# Redesigning a minibinder for holo-[acyl-carrier-protein] synthase

The starting design is a 74-residue minibinder that lays a helix and a strand against holo-[acyl-carrier-protein] synthase from a Candidatus Fermentithermobacillaceae bacterium. All structures and binding outcomes here come from computation, and none is a measurement.

Target sequence: MGVHRIGVDVVTVDRIRRSLESHGEAFRRRLLTPDESRYCRGPREAERVAGRVAAKEAVMKVLGDGWPAIPWTSIEVLPDESGRPIARLTGKAAEAMRDLGLAAVDVSITHDGNLAIAAALGAGPTGEETR

Starting design: SLEREILRLALRIYRRVAVRNPSPEEVREAAEEIKRALAELLGPDYRVRLLSVEEVDDGDGGIPRRSAVFEISR

Modelled complex:
Amino acid sequence: MGVHRIGVDVVTVDRIRRSLESHGEAFRRRLLTPDESRYCRGPREAERVAGRVAAKEAVMKVLGDGWPAIPWTSIEVLPDESGRPIARLTGKAAEAMRDLGLAAVDVSITHDGNLAIAAALGAGPTGEETR
Amino acid sequence: SLEREILRLALRIYRRVAVRNPSPEEVREAAEEIKRALAELLGPDYRVRLLSVEEVDDGDGGIPRRSAVFEISR
């Protein structure tokens, strides 16, 4: 097993709600891919966006760099069929992943009250995939 | 999988502390607890290092943003 990095991060839902209210679509376009924006819409938008932001911040800690060098939209976090969040890295995020020798990045998100809490793991090549 | 166990363990420990509006020292203690728990999970062939603990207060009276970063190597 090669070098692994783990990041944990927390974001408050109310802070996200205030940003959505103040900046609207500009905030969404900066932080979310179109698919993420569609996923997050609805009564729980602030909570869902907070989860994505926490996850992306955790990923950026794993990568050792963040915005503006790594655009928020180069990290996409959407659920699979079981509801488990899946991170997909593109562009600058994928480049940073490769520069660190990481073959995969995985995330986990939980919510508790006004908090979105996330962990991210960057794993080097092992010849085996993990779930 | 081992990777998912690592994620679940780190998230479980961090969540327990985060929900209590922790002091900077309590955040650091949680990070050290995560480091120890990962070392126990992985065993003596691996080293776990705590690379950073950060807290950013946005100045709006809300809960500061808190993060920790770890490295696992053999």

The binder's first helix lies across the target's strands, presenting Leu7, Leu11 and Tyr14. Its second strand pairs with the target's backbone at Val10, Val8, Ile6 and His4, using binder residues Arg66, Ala68, Phe70 and Ile72 respectively. Around the edges, the binder's Asp58 and Asp60 form salt bridges with target Arg15, and its Arg65 forms one with target Glu57.

Each candidate is compared with the parent, the best design so far. Residues belong to the binder unless marked as the target's.

## Leu11His/Arg15Glu

Is Leu11His/Arg15Glu a favourable change for binding? It is predicted to be neutral, and the parent stays.

His11 keeps leucine's contacts in the first helix and adds hydrogen bonds to target Ser108 and Thr110, whose hydroxyls suit a polar ring. Glu15 also hydrogen-bonds to target Thr110, but replaces arginine's salt bridge to target Asp112 with a like-charge pairing. A gain and a loss may be cancelling.

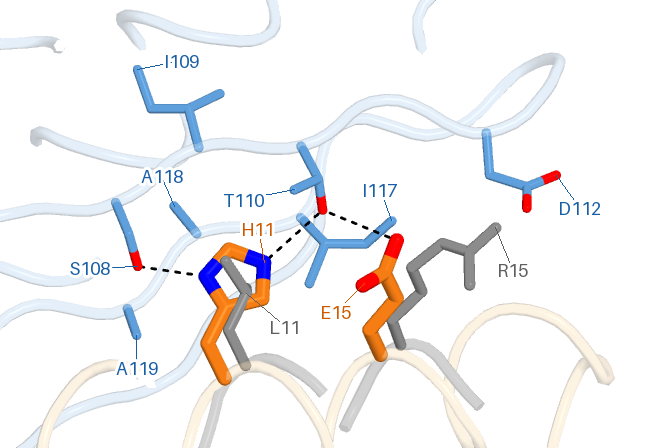
Leu11His/Arg15Glu near target Ser108, Thr110 and Asp112, with old side chains gray, new ones orange and target residues blue. Only one of the repeated predictions is pictured each time, with dashes for its possible hydrogen bonds; only those that persist from model to model count as bonds in the text.

## Glu54Gln/Asp60Lys/Ala68Glu/Phe70Ala

Is this candidate a better binder than the parent? No, it is predicted to be far poorer.

Gln54 and Lys60 give up salt bridges to target Lys61 and Arg15. In the pairing strand, Glu68 loses the backbone hydrogen bond to target Val8, while Ala70 keeps its backbone bond but loses the ring's contact with target Ile6. Any of these losses could contribute.

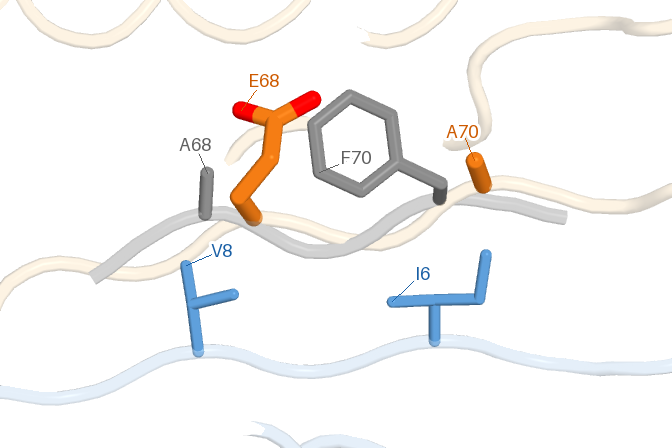
Phe70Ala and Ala68Glu beside target Ile6 and Val8.

## Glu3Trp/Val69Tyr

Which binds more tightly, Glu3Trp/Val69Tyr or the parent? The parent does, by a wide predicted margin.

Near the start of the helix, Trp3 reaches target Leu121 and Thr130 but drops glutamate's hydrogen bond to target His4. Tyr69 meets target Lys61, as valine does. Contacts from the binder's loop to target Arg15 also thin out, so the bulky rings may disturb the overall fit.

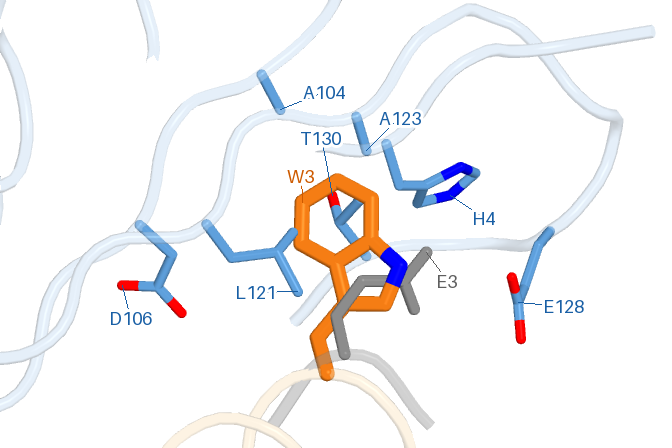
Glu3Trp near target His4, Leu121 and Thr130.

## Glu3Arg/Phe70Leu/Glu71Phe/Arg74Glu

Is this candidate a stronger binder? No, it is predicted to be weaker.

Arg3 trades the hydrogen bond to target His4 for a salt bridge to target Asp106. Leu70 keeps its backbone pairing but loses side-chain contact with target Ile6, which Phe71 now touches instead. Glu74 settles against target Met1. The new contacts apparently fail to make up for the old.

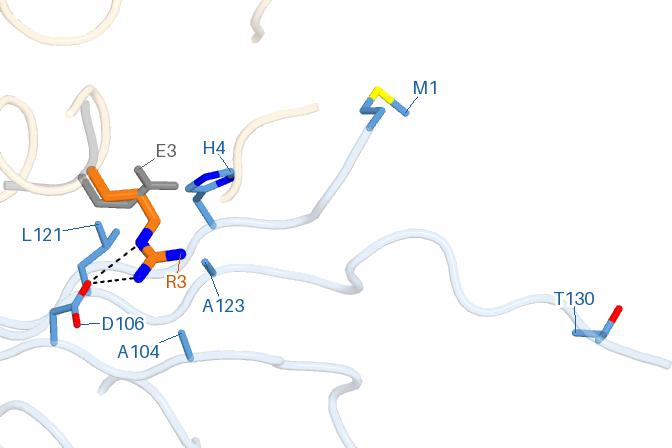
Glu3Arg near target His4, Asp106 and Leu121.

## Ser1Asn/Ala68Trp

Does Ser1Asn/Ala68Trp strengthen, weaken or preserve binding? It weakens it, by the computed estimate.

Position 1 has no lasting contact in either form. Trp68 keeps the backbone bond to target Val8 and adds side-chain contact there, but neighbouring Ser67 leaves target Asp9, and Ile63 loses a backbone hydrogen bond with target Arg15. The large ring may crowd the paired strands.

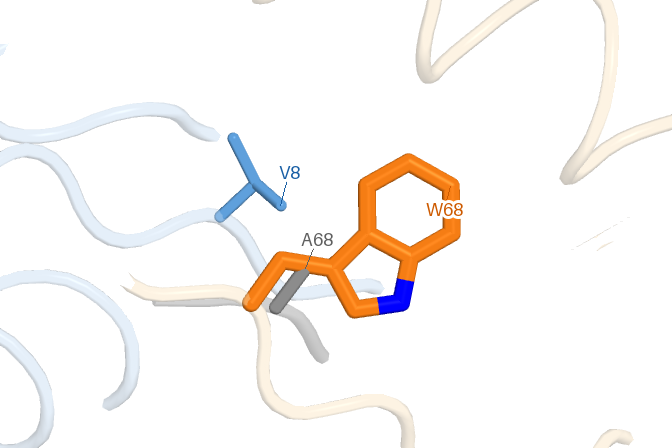
Ala68Trp beside target Val8.

## Ala10Lys/Arg66Val

Would Ala10Lys/Arg66Val outcompete the parent? No, it is predicted to lose badly.

The candidate has no reliable placement on the target, so its contacts cannot be read. In the parent, Ala10 in the helix grazes target Ile6 and Val8, and Arg66 pairs its backbone with target Val10. A long, charged lysine may not fit beside those hydrophobic residues, though Val66 could also be responsible.

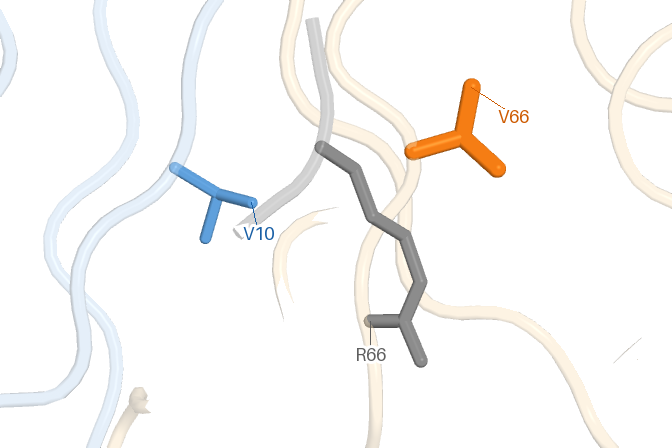
Arg66Val beside target Val10, with the candidate laid onto the parent's pose.

## Ile6Ala/Arg66Tyr

Is Ile6Ala/Arg66Tyr a favourable change? Yes, it is predicted to be favourable, and this candidate becomes the parent.

Both positions actually lose contact. Ala6 in the helix only brushes target Ile6 and Leu121, and Tyr66 lacks the backbone bond to target Val10. Elsewhere, Leu38 reaches target Ile6, Tyr14 reaches target Ile117, and Arg65 meets target Val10. The smaller alanine may let the binder settle differently, but the first two gains also occur with Ser1Asn/Ala68Trp, so the contacts leave the result largely unexplained.

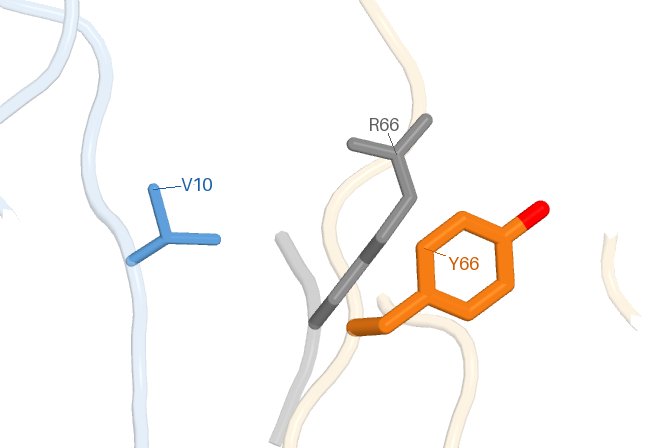
Arg66Tyr beside target Val10.

## Glu3Ala/Leu7Tyr/Asp60Glu/Tyr66Met

Is this candidate a better binder than the new parent? No, the prediction is for a poorer one.

Tyr7 hydrogen-bonds to target Asp106 but leaves target Ala119 and Ala120, and Ala3 gives up most of glutamate's contact. Glu60 moves its salt bridge from target Arg18 to target Arg15, while Met66 restores backbone pairing with target Val10. One plausible cost is that tyrosine fits leucine's largely hydrophobic site less well.

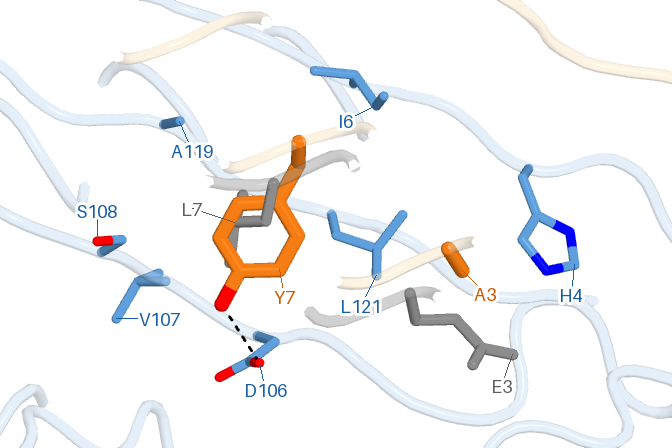
Leu7Tyr and Glu3Ala near target His4, Asp106, Ala119 and Leu121.

## Leu7Ile/Phe70Leu

Which binds more tightly, Leu7Ile/Phe70Leu or the parent? The parent, and the predicted gap is large.

Ile7 touches the same target residues as leucine, from Asp106 to Ser108 and from Ala119 to Leu121. Leu70 again keeps its backbone bond and loses side-chain contact with target Ile6. That loss is the visible suspect, although isoleucine's branching near the backbone could also suit the helix poorly.

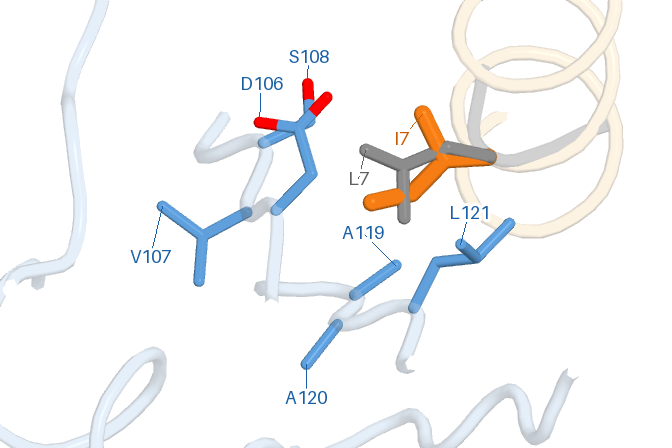
Leu7Ile among target Asp106 to Ser108 and Ala119 to Leu121.

## Leu11Ser/Asp60Gln/Arg65Ile/Ala68His

Is this candidate a stronger binder? No, it is predicted to be much weaker.

No dependable bound arrangement emerges. Serine is probably too small to cover leucine's patch around target Ser108 and Ile117. Gln60 and Ile65 remove the charges that pair with target Arg18 and Glu57, and His68 adds bulk to the pairing strand. These effects cannot be separated.

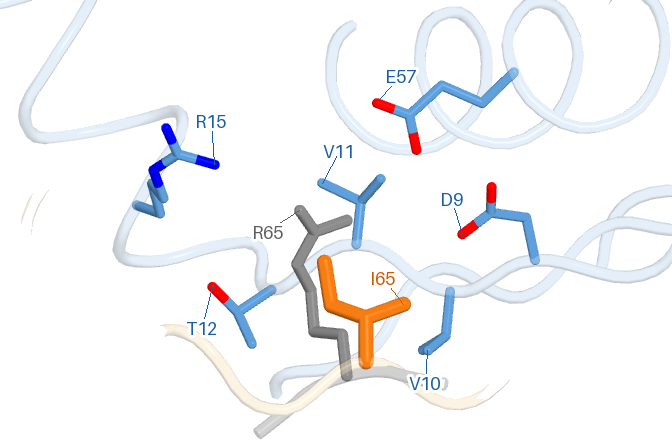
Arg65Ile near target Val10, Arg15 and Glu57, with the candidate laid onto the parent's pose.

## Glu3Gln/Arg65Ala/Tyr66Asn/Arg74Lys

Does this candidate strengthen, weaken or preserve binding? The computed estimate is that it weakens it.

Ala65 loses arginine's salt bridge to target Glu57 and its hydrogen bond to the backbone of target Val10. Gln3 retains target Val3 and Leu121 but leaves target Met1, while positions 66 and 74 remain marginal. Asp60 also parts from target Arg18. The missing salt bridges are a likely cost.

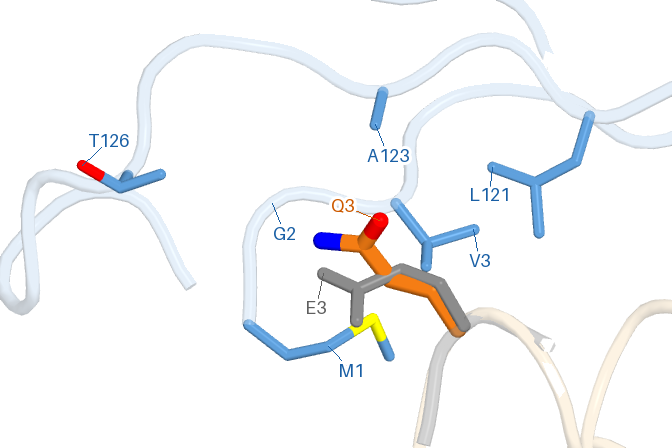
Glu3Gln near target Met1, Val3 and Leu121.

## Leu7His/Asp58Trp

Would Leu7His/Asp58Trp outcompete the parent? No, it is expected to fall far behind.

His7 gains a hydrogen bond to target Ser108 but loses contact with target Asp106 and Ala120. In the loop, Trp58 rests against target Arg15 without aspartate's salt bridge. The candidate thus puts a polar ring in a largely hydrophobic site and removes a charge pair, and either could hurt.

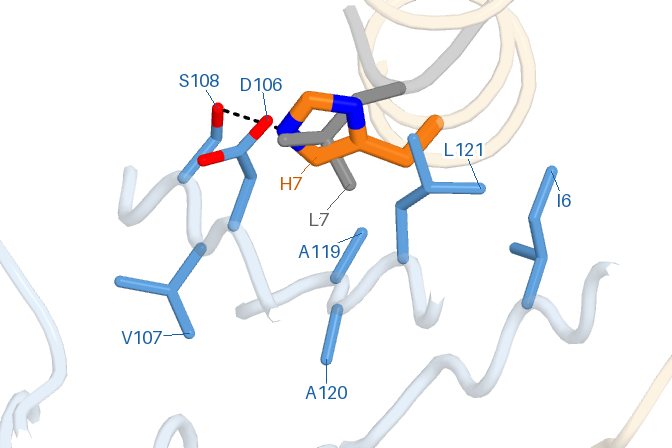
Leu7His near target Ile6, Ser108, Ala119 and Leu121.

## Arg4Lys/Leu42His/Arg65Lys/Ser67Asp

Is this set of substitutions favourable? No, it is predicted to be strongly unfavourable.

The candidate cannot be placed on the target with confidence. The lysines preserve charge but may not reproduce the salt bridges from Arg4 to target Asp106 and from Arg65 to target Glu57. Asp67 would put a negative charge beside target Asp9. Leu42, in the second helix, has no regular target contact, so any effect of replacing it may be indirect.

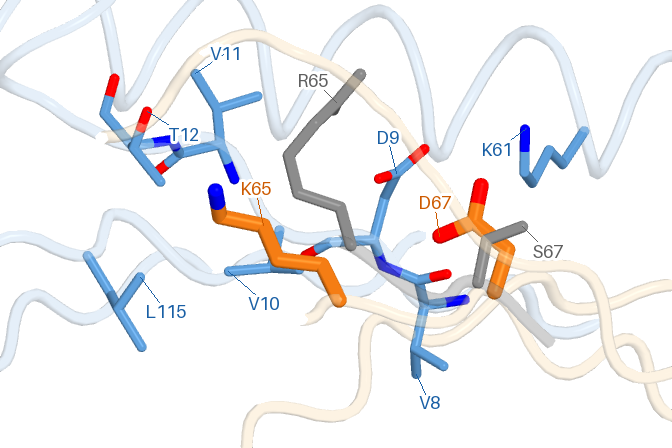
Arg65Lys and Ser67Asp near target Asp9, Val10 and Lys61, with the candidate laid onto the parent's pose.

## Asp60Asn/Glu71Ser

Is Asp60Asn/Glu71Ser a better binder than the parent? No, it is predicted to be poorer.

Asn60 loses the salt bridge to target Arg18 and lies against target Arg15. Position 71 only skims target His4 and Arg5, before and after. Removing two negative charges near target arginines may reduce attraction, but neither substitution can be singled out.

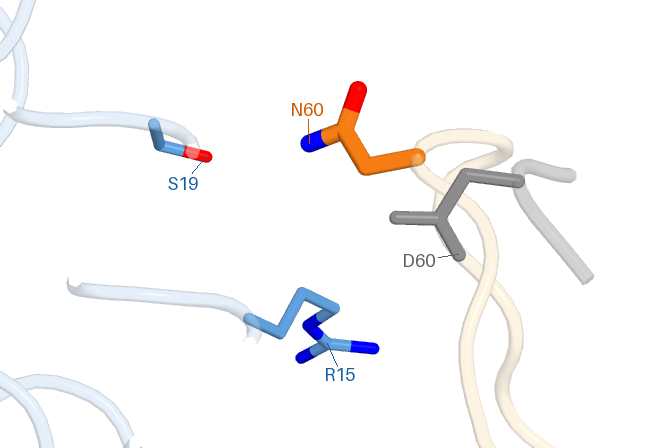
Asp60Asn near target Arg15 and Ser19, with the parent laid onto the candidate's pose.

## Tyr14Phe/Val69Leu

Which binds more tightly, Tyr14Phe/Val69Leu or the parent? The candidate is predicted to, and both substitutions are carried forward.

Phe14 keeps tyrosine's contacts with target Val8, Asp9, Val10 and Ile117, so the hydroxyl appears dispensable on this mostly hydrophobic patch. The longer Leu69 reaches target Val62 as well as Lys61, and Ser67 gains a hydrogen bond to target Lys61. Better hydrophobic fit at either position could explain the gain.

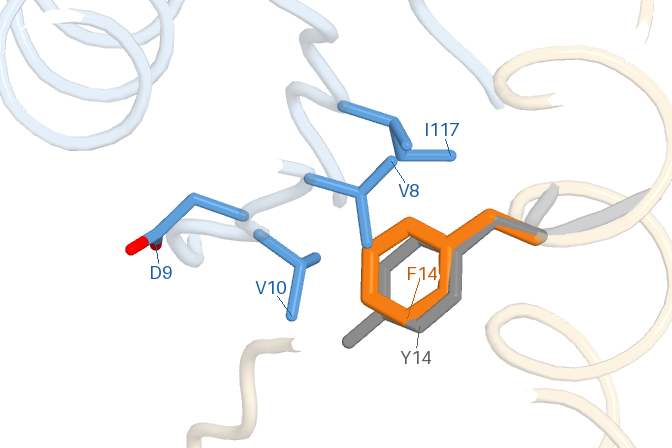
Tyr14Phe beside target Val8, Asp9, Val10 and Ile117.

## Asp60Glu/Tyr66Phe/Ala68Val/Leu69Val

Is this candidate a stronger binder than the new parent? No, it is modelled as weaker.

Returning to Val69 gives up target Val62. Glu60 loses the salt bridge to target Arg18, and Phe66 only grazes target Val10. Val68 keeps its backbone bond, but Phe70 loses side-chain contact with target Ile6 and Ser67 loses its hydrogen bond to target Lys61. The strand seems less well seated.

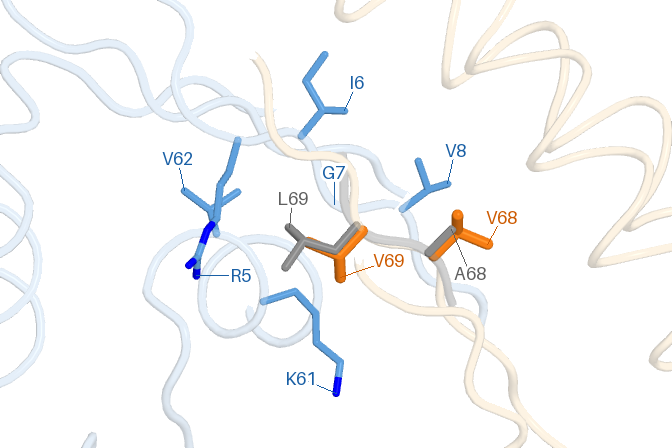
Leu69Val and Ala68Val near target Ile6, Val8, Lys61 and Val62.

## Leu7His/Arg65His

Does Leu7His/Arg65His strengthen, weaken or preserve binding? It weakens it, according to the prediction.

His7 again hydrogen-bonds to target Ser108 while leaving target Asp106 and Ala120. His65, shorter and usually uncharged, loses arginine's salt bridges to target Asp9 and Glu57. Both changes fit earlier losses at these positions, although neither is tested alone.

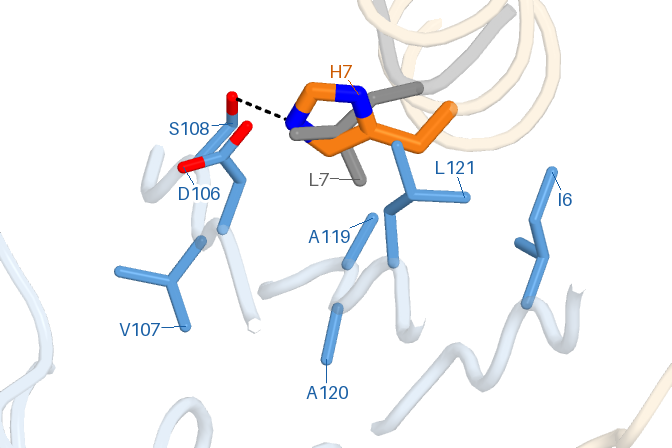
Leu7His near target Asp106, Ser108, Ala120 and Leu121.

## Asp60Gln/Ile63Tyr

Would Asp60Gln/Ile63Tyr outcompete the parent? Plausibly not: they are predicted to be evenly matched, so the parent stays.

Gln60 exchanges the salt bridge to target Arg18 for contact with target Arg15. Tyr63 leaves target Leu115 and only brushes target Thr12, while the binder's Arg15 regains contact with target Asp112. The loop seems tolerant here, which cautions against blaming earlier losses on position 60 alone.

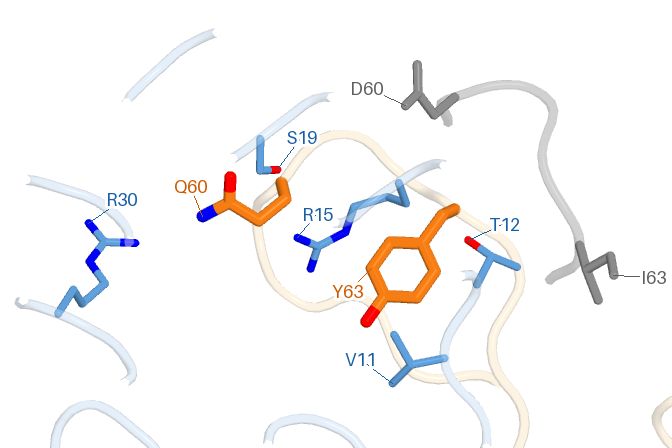
Ile63Tyr and Asp60Gln near target Thr12 and Arg15, with the parent laid onto the candidate's pose.

## Leu2Arg/Leu11His/Leu42Val/Tyr66Arg

Is this set of substitutions favourable? Yes, it is predicted to be, and all four are kept.

His11 retains leucine's contacts and hydrogen-bonds to target Ser108, Thr110 and the backbone of target Ile117. This time the binder keeps Arg15, consistent with the idea that Glu15 masks a benefit in the first candidate. Arg2 and Val42 both make new contact with target Met1, and restoring Arg66 recovers backbone pairing with target Val10. No single substitution can take the credit.

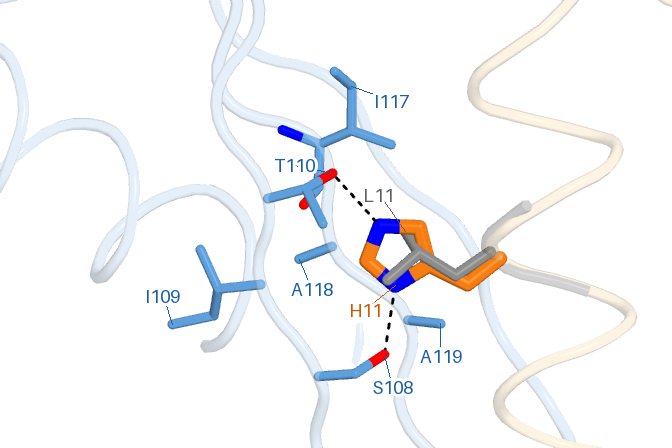
Leu11His among target Ser108 to Thr110 and Ile117 to Ala119.

## The resulting design

This last candidate is the best overall. It is predicted to bind far better than the start, and its interface is modelled with confidence. With position 66 back to arginine, the net change is Leu2Arg/Ile6Ala/Leu11His/Tyr14Phe/Leu42Val/Val69Leu.

Final sequence: SREREALRLAHRIFRRVAVRNPSPEEVREAAEEIKRALAELVGPDYRVRLLSVEEVDDGDGGIPRRSALFEISR

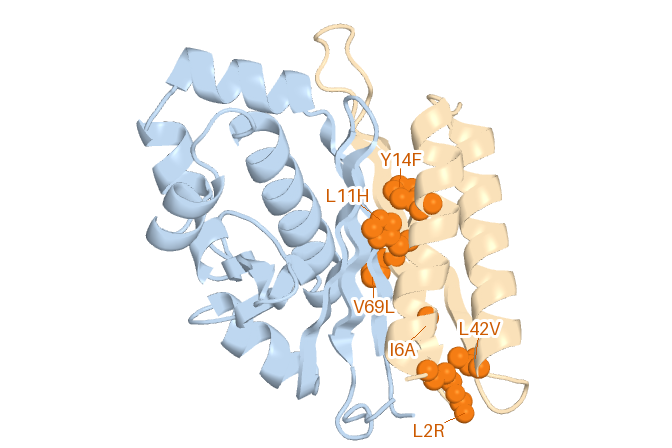
The whole final complex, with the target pale blue, the binder pale orange and side chains that differ from the start as orange spheres.

## What this target wants from a binder

Every candidate combines substitutions, so these preferences are inferences. Along the helix, the predictions favor leucine at position 7 against target Val107, Ala119 and Leu121, and phenylalanine at 14 against target Val8, Val10 and Ile117. Between them, histidine at 11 both covers the surface and hydrogen-bonds to target Ser108 and Thr110. A small alanine suits position 6.

Along the strand, they favor backbone pairing from target His4 to Val10, with alanine at 68, leucine at 69 reaching target Val62, and phenylalanine at 70 against target Ile6. Around the edges, they favor keeping Glu3 near target His4, Arg15 opposite target Asp112, Asp58 opposite target Arg15, and Arg65 opposite target Glu57. Positions 60, 63 and 66 appear more flexible.

The predictions argue against replacing Leu7, Arg65 or Phe70, even with similar residues, and against enlarging Ala10 or Ala68, shrinking position 11 to serine, or placing an acid beside target Asp9 or Asp112. In these models, an added hydrogen bond is most promising when the side chain also keeps the contacts already there.